# Fitting a minibinder to a DUF4367 protein

The surface this binder covers is a stretch of β-strands and adjoining loops, mixing hydrophobic side chains with exposed backbone. It belongs to a DUF4367 domain-containing protein from Alicyclobacillaceae.

Target sequence: MQMPKEWTEAEIPEGGTLLRKETYEYQTEKGDFQIEVFENLKGEFYAIGTPQNGDKLIVYGSNLTTSRALALSVVLDKIERE

Starting 74-residue binder: SSKAEIAAEAIAILEEAKEKVRKAPGRLESDVPIPEKGVYIPLEGIEIEGEDLPEARATTIAMINSFIEAIRAQ

A model of the two together, with the target as the first chain:
């Protein structure tokens, strides 16, 4: 019996969607942010950044890309620009 | 408007965007505008001509769901 070596080899029930999520803490003098990076089975990424505290609804998003670093960098740049 | 009211409006917009993606005929033709402080999923950059449409649709819907959950968690 062979065990799967990569999460992308998992058998997925019909109708389901499997994403791998990585969570980063981004700490700045002006506030702390959580950044989640999602990866699908095709090796595509997108990132979502949200403040850990605050009275306002703010969500920073990236588009889909094959580069984890690019998805993350887009969100970091949006946070710094705001 | 309160944070909760803005969140409900953003989620409603994102739910509508999911419906547009479900009905798209094979090419996503428009971006959803991104407001200064809100969340909208840009649909730009997905050009689908028949062969991969169900997969591209599912990918886009999953991405929209992730944004909805990020809003709900806030």
């Amino acid at each position: 019996m062979q065990m799967p070596k990569e999460w992308t080899e998992a058998e997925i029930p019909e109708g389901g969607t499997l994403l791998r999520k990585e969570t980063y803490e981004y700490q700045t003098e002006k506030g702390d942010f959580q950044i989640e990076v999602f990866e699908n089975l095709k090796g595509e990424f997108y990132a979502i950044g949200t403040p850990q505290n605050g009275d306002k609804l703010i969500v920073y998003g990236s588009n889909l890309t094959t580069s984890r670093a690019l998805a993350l960098s887009v969100v970091l740049d949006k946070i710094e620009r705001e | 408007s309160s944070k909760a009211e803005i969140a409900a409006e953003a989620i409603a917009i994102l739910e509508e965007a999911k419906e547009k993606v479900r009905k798209a005929p094979g090419r996503l033709e428009s971006d959803v505008p991104i407001p200064e402080k809100g969340v909208y999923i840009p649909l730009e950059g997905i050009e689908i001509e028949g062969e991969d449409l169900p997969e591209a649709r599912a990918t886009t819907i999953a991405m929209i769901n992730s944004f909805i959950e990020a809003i709900r968690a806030q």

All structures and binding changes here are predicted by a model, not measured. Mutations always refer to the binder, and each variant is built on the running best.

## Variant 1

What is the best estimate of how Lys3Gly, Lys37Asn, Ala62Phe and Gln74Ile affect binding?

Result: They weaken it, by this prediction. Phe62 gains contact with target Thr17, Leu19 and Phe38, but positions 3 and 74 lose their hydrogen bonds to the backbone of target Gly54 and Ile58. Those losses may outweigh the new packing.

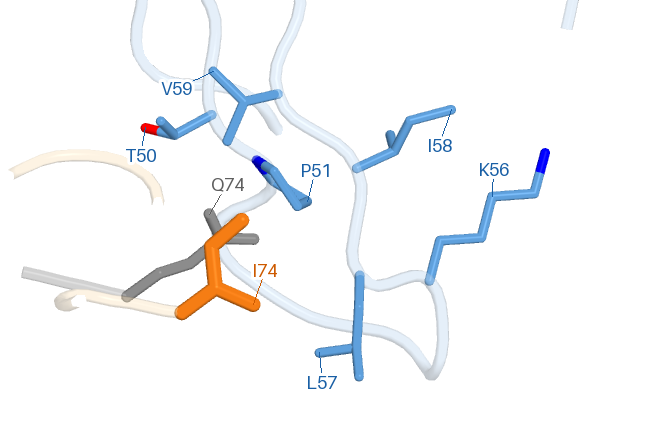
Gln74Ile near target Pro51, Leu57 and Ile58, with the old side chain gray, the new orange and target residues blue. These views use one predicted model apiece and draw its polar contacts as dashes; the text counts only contacts that most of the models share.

## Variant 2

Is Pro35Asn bad news for binding?

Result: No, predicted binding is about the same. Neither loop residue holds a contact with the target, and the starting design stays.

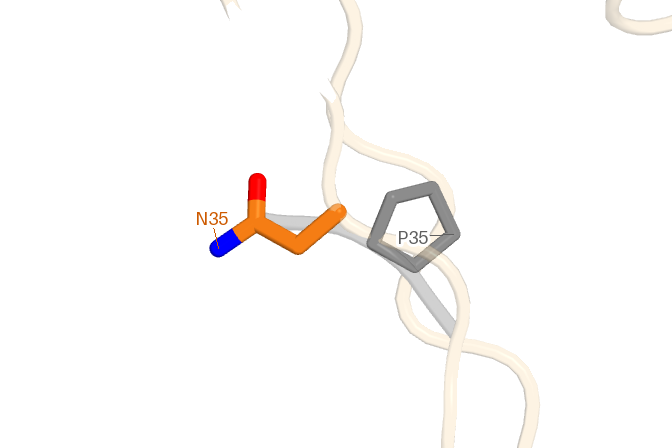
Pro35Asn, with no target residue close enough to draw.

## Variant 3

Does the Ile6Asp, Ala10Ile, Pro42Leu and Ala70Tyr variant bind more tightly than the running best?

Result: No; predicted binding is weaker. Ile10, Leu42 and Tyr70 add packing, but Asp6 largely gives up target Leu57, a hydrophobic partner that probably suits a carboxylate poorly.

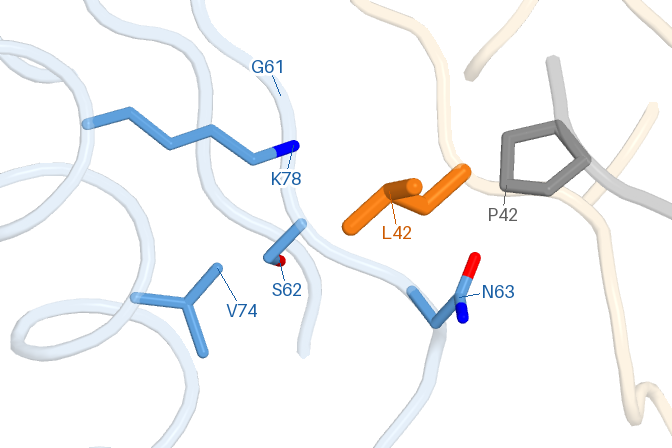
Pro42Leu near target Asn63 and Lys78.

## Variant 4

Is binding gained or reduced with Ala7Val, Glu55Asp, Ala62Lys and Met63Ala?

Result: Greatly reduced, the model predicts. No reliable complex emerges, so losing Met63's contact with target Tyr46 is only a possible cause.

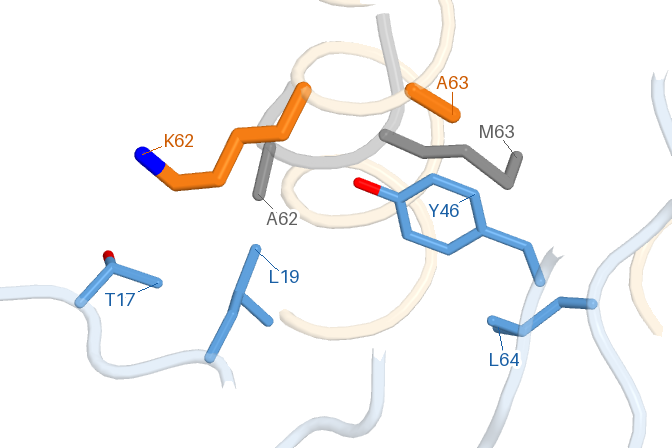
Ala62Lys and Met63Ala near target Leu19, Tyr46 and Leu64.

## Variant 5

Where does the Lys3Arg, Pro33Asn, Tyr40Glu and Phe67Tyr variant land relative to the running best?

Result: Above it in predicted binding, and all four mutations carry forward. Like phenylalanine, Tyr67 rests against target Ile48, but it adds a hydrogen bond to the backbone of target Ser62. Arg3 bonds to the target backbone at Asp55 and Lys56 instead of Gly54. Either change could help.

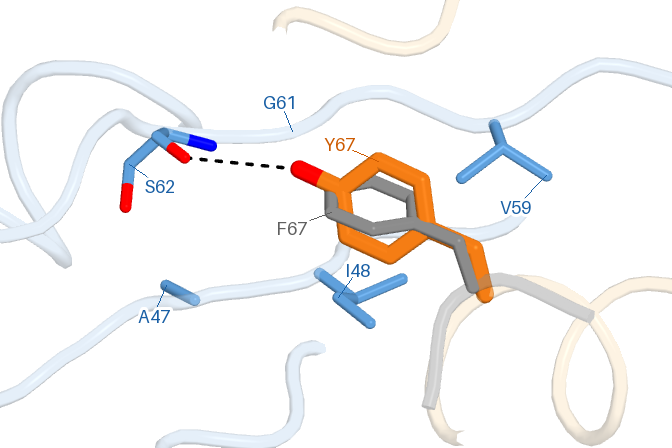
Phe67Tyr near target Ile48 and Ser62.

## Variant 6

What consequence do Val39Ile, Thr59Arg, Tyr67Leu and Gln74Arg have for binding?

Result: Modelled binding becomes weaker. Leu67 loses the hydrogen bond to target Ser62. Arg59 trades contact with target Leu64 for a salt bridge to target Glu44, but may be repelled by nearby target Lys42.

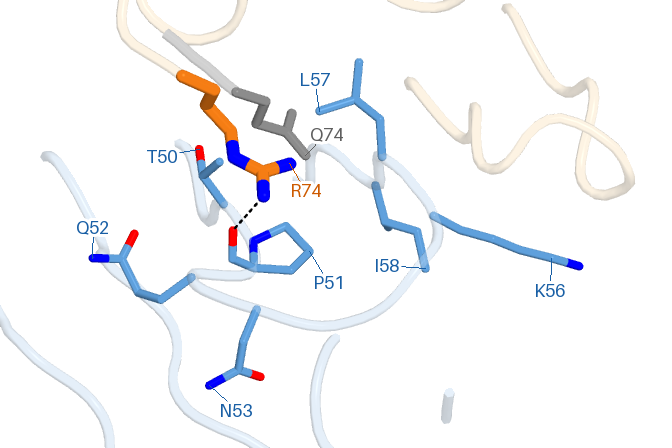
Gln74Arg near target Thr50, Pro51 and Leu57.

## Variant 7

Would you estimate that Ile6Leu, Val39Leu, Ala62Glu and Tyr67Pro strengthen, weaken or preserve binding?

Result: They weaken it sharply, by this prediction. The binder's placement is uncertain. Proline removes the ring that met target Ile48 and probably disrupts the binder's second helix.

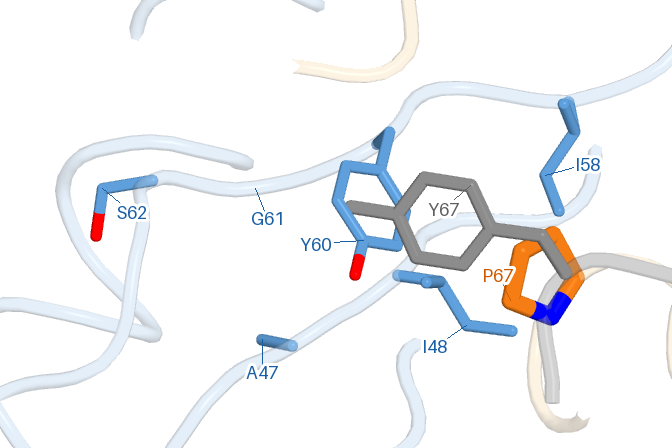
Tyr67Pro near target Ile48, Gly61 and Ser62.

## Variant 8

Frankly, are Arg3Lys, Ser30Ala, Gly38Leu and Val39Ile bad news for binding?

Result: No, good news: predicted binding rises, and all four are kept. Where glycine only grazed the target, Leu38 lies against target Lys56 and Ile58 and pairs its backbone with target Val59. Lys3 recovers its bond to target Gly54 and packs along that loop. Both plausibly contribute.

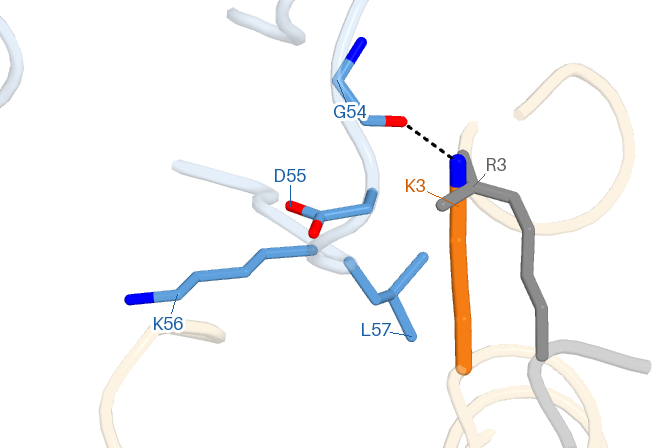
Arg3Lys beside target Gly54, Asp55, Lys56 and Leu57.

## Variant 9

Do Lys3Arg, Ala58Ile, Tyr67Phe and Ile71Val give tighter binding than the running best?

Result: No; computed binding is weaker. Phe67 keeps tyrosine's packing partners, but Arg3 loses lysine's packing on the target loop and the shorter Val71 hardly reaches target Leu57, perhaps loosening that patch.

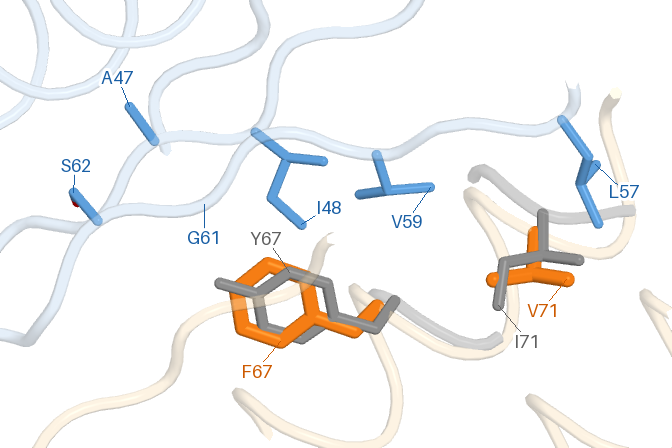
Tyr67Phe and Ile71Val near target Ile48, Leu57 and Val59.

## Variant 10

Is binding gained or reduced with Leu38Arg, Ile39Leu, Glu55Asp and Ala62Lys?

Result: Much reduced, in the prediction. Lys62 reaches target Thr17, but Arg38 loses leucine's packing and backbone pairing, and binder Lys3 lets go of the target loop. This suggests the grip around target Lys56 matters.

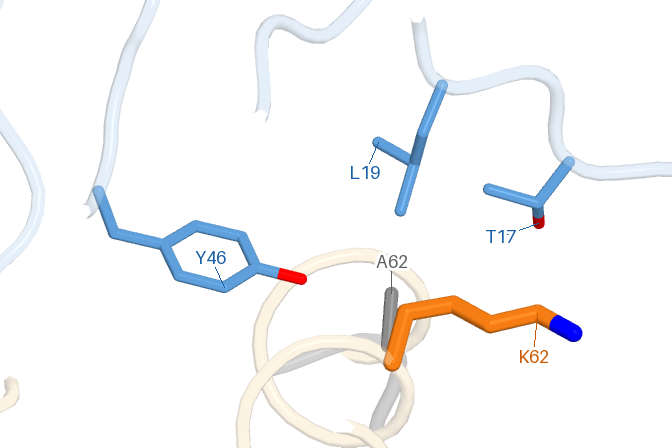
Ala62Lys near target Thr17, Leu19 and Tyr46.

## Variant 11

Where does Ile48Ala land relative to the running best?

Result: Above it in predicted binding, so it carries forward. Neither side chain at binder position 48 has a steady target contact. Binder Glu40 gains packing against target Lys78, so the loop may settle differently, but direct contacts do not explain the gain.

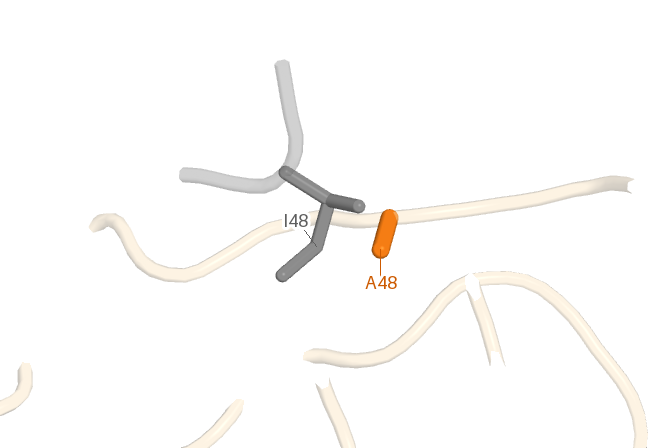
Ile48Ala, with no target residue near enough to show.

## Variant 12

What do Ala7Trp, Pro42Gln, Glu44Leu and Ser66Trp do to binding?

Result: Predicted binding becomes far weaker, with no dependable arrangement of the pair. Ser66 had fitted against target Phe38 and hydrogen-bonded to target Tyr46, where tryptophan may be too bulky.

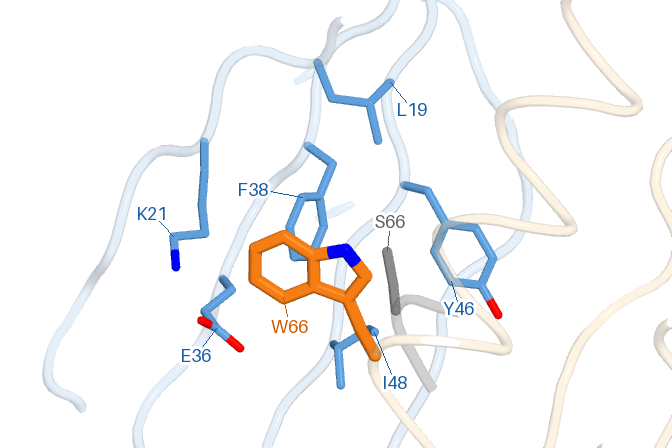
Ser66Trp near target Phe38 and Tyr46.

## Variant 13

What is your best estimate of the effect of Ile41Leu, Met63Ile, Ala70Lys and Gln74Phe?

Result: They greatly weaken predicted binding. The model cannot place the binder with confidence, leaving the cause open, though phenylalanine's side chain cannot replace Gln74's hydrogen bond to target Ile58.

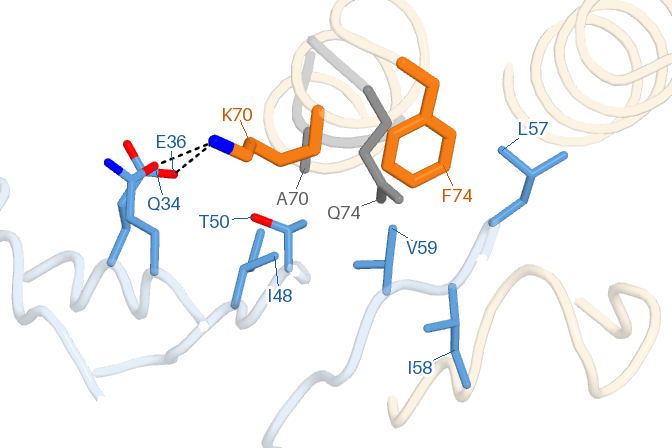
Gln74Phe and Ala70Lys near target Ile48, Thr50 and Ile58.

## Variant 14

Are Glu29Thr, Leu38Gly, Pro42Gly and Met63Lys bad news for binding?

Result: Yes, modelled binding suffers badly. The glycines shed the packing of Leu38 and Pro42, and the binder loop loses backbone bonds to target Val59 and Gly61, possibly through added flexibility. Lys63 keeps target Tyr46 but loses target Leu64.

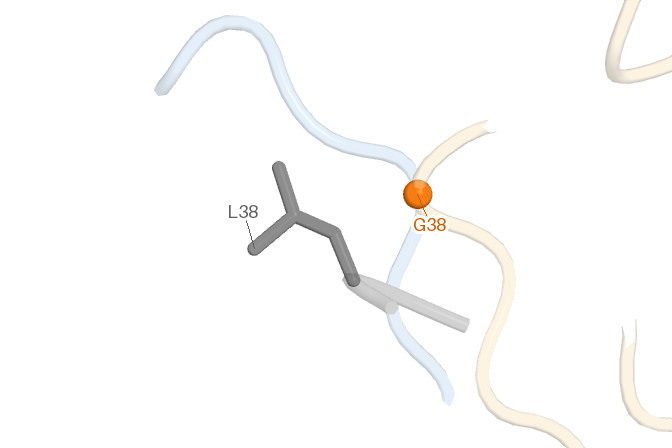
Leu38Gly, with the old binder laid onto the new pose and no target residue close enough to draw.

## Variant 15

Does the Ile71Phe variant bind more tightly than the running best?

Result: No; predicted binding is far weaker. Phe71 keeps target Leu57 and adds target Val59, yet binder Lys3 loses target Gly54 and Lys56, and binder Ile39 loses target Leu57. The larger ring may crowd its neighbors out of position.

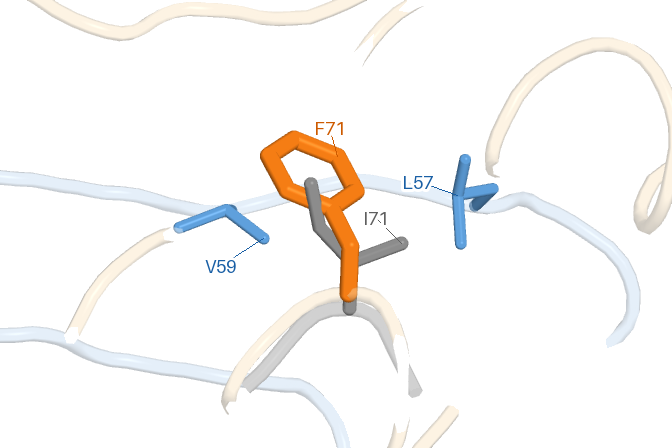
Ile71Phe beside target Leu57 and Val59.

## Variant 16

Is binding gained or reduced with Ile6Ala, Leu38Glu, Glu40Asp and Tyr67Met?

Result: Sharply reduced, as computed. Backbone pairing survives, but the shorter Asp40 loses target Tyr60 and the salt bridge to target Arg81. Glu38 loses target Lys56, and Met67 loses target Val59 and Gly61. Backbone bonds alone seem insufficient.

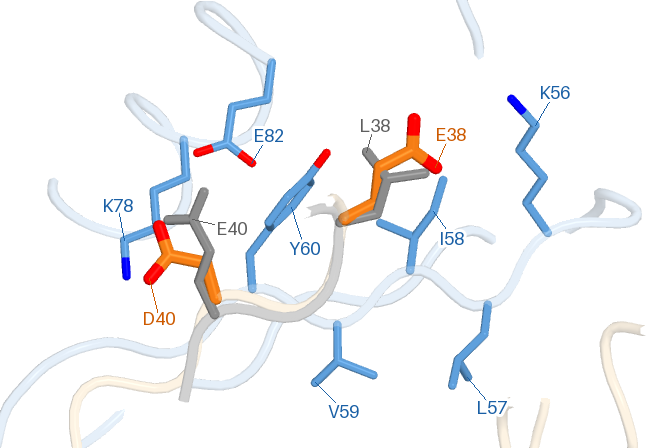
Glu40Asp and Leu38Glu near target Ile58, Tyr60 and Lys78.

## Variant 17

Where does the Ala7Met, Leu38Val, Glu55Gln and Ala62Gly variant land against the running best?

Result: Far below it in predicted binding. Met7 gains target Leu57, but Val38, perhaps too short, loses target Lys56 and Ile58 while keeping its backbone bond. Binder Glu40 also loses packing on target Tyr60 and Lys78.

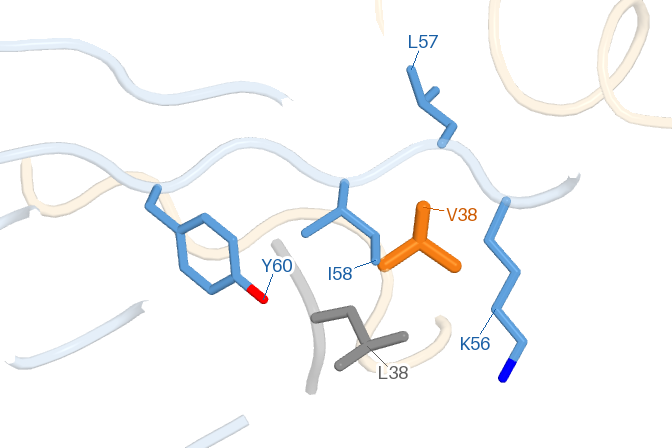
Leu38Val near target Lys56 and Ile58.

## Variant 18

What consequence do Glu55Trp, Ala62Arg, Tyr67Trp and Ala70Arg have for binding?

Result: Binding is expected to become far weaker, and no trustworthy complex is found. All four enlarge side chains on the second helix's contact face, which may no longer fit against the target's strands.

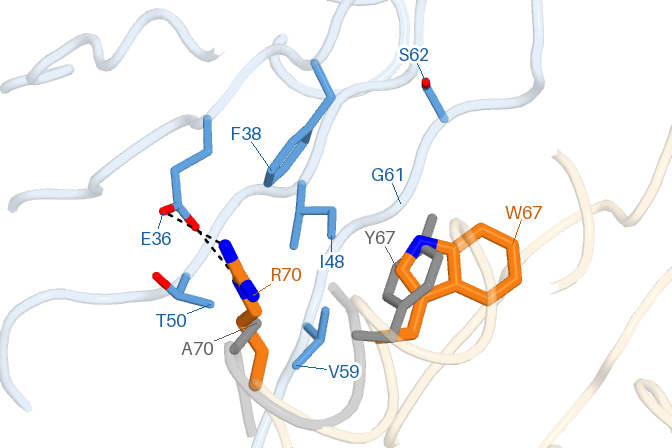
Tyr67Trp and Ala70Arg near target Ile48, Thr50 and Val59.

## Variant 19

By your best estimate, do Lys3Tyr, Thr59Asn, Ala62Tyr and Met63Leu strengthen, weaken or preserve binding?

Result: They weaken it greatly, by this prediction. The new contacts are too uncertain to read. Replacing Lys3 at the target loop, along with Thr59 and Met63 at target Leu64, may disturb both patches.

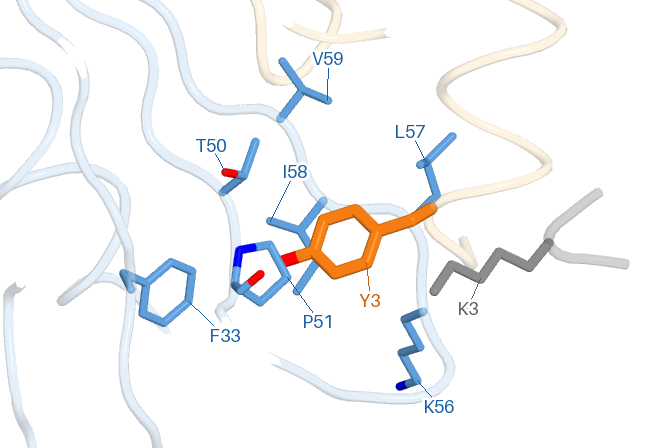
Lys3Tyr, laid onto the earlier design's pose, near target Lys56 and Leu57.

## What this target wants from a binder

The overall best is variant 11, with a confidently modelled interface and far better predicted binding than the start. It carries Ser30Ala, Pro33Asn, Gly38Leu, Val39Ile, Tyr40Glu, Ile48Ala and Phe67Tyr.

Final sequence: SSKAEIAAEAIAILEEAKEKVRKAPGRLEADVNIPEKLIEIPLEGIEAEGEDLPEARATTIAMINSYIEAIRAQ

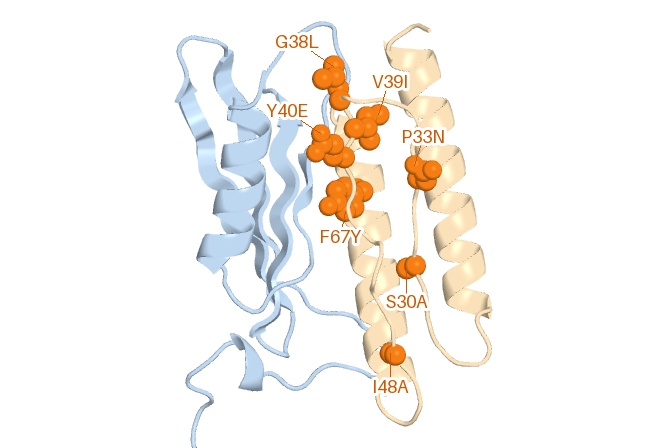
The final complex, with the target pale blue, the binder pale orange and side chains that differ from the start as orange spheres.

The predictions favor a binder loop that pairs its backbone with target Val59 and Gly61. Along it, Leu38 supplies hydrophobic reach, Glu40 a negative charge long enough to meet target Lys78 and Arg81, and Pro42 a rigid packing surface.

On the binder's second helix, they favor Thr59 and hydrophobic Met63 against target Leu64, a small polar Ser66 at target Tyr46, and aromatic Tyr67 over target Ile48. Binder Ile6, Ile39 and Ile71 surround target Leu57, while Lys3 and Gln74 hydrogen-bond to nearby target backbone.

They disfavor phenylalanine at binder position 71, despite its added contact. Variants that shorten the loop's anchors, or put bulky or charged residues at binder positions 62, 66 or 70, also fare poorly, although those mutations come in groups and their individual effects remain inferences.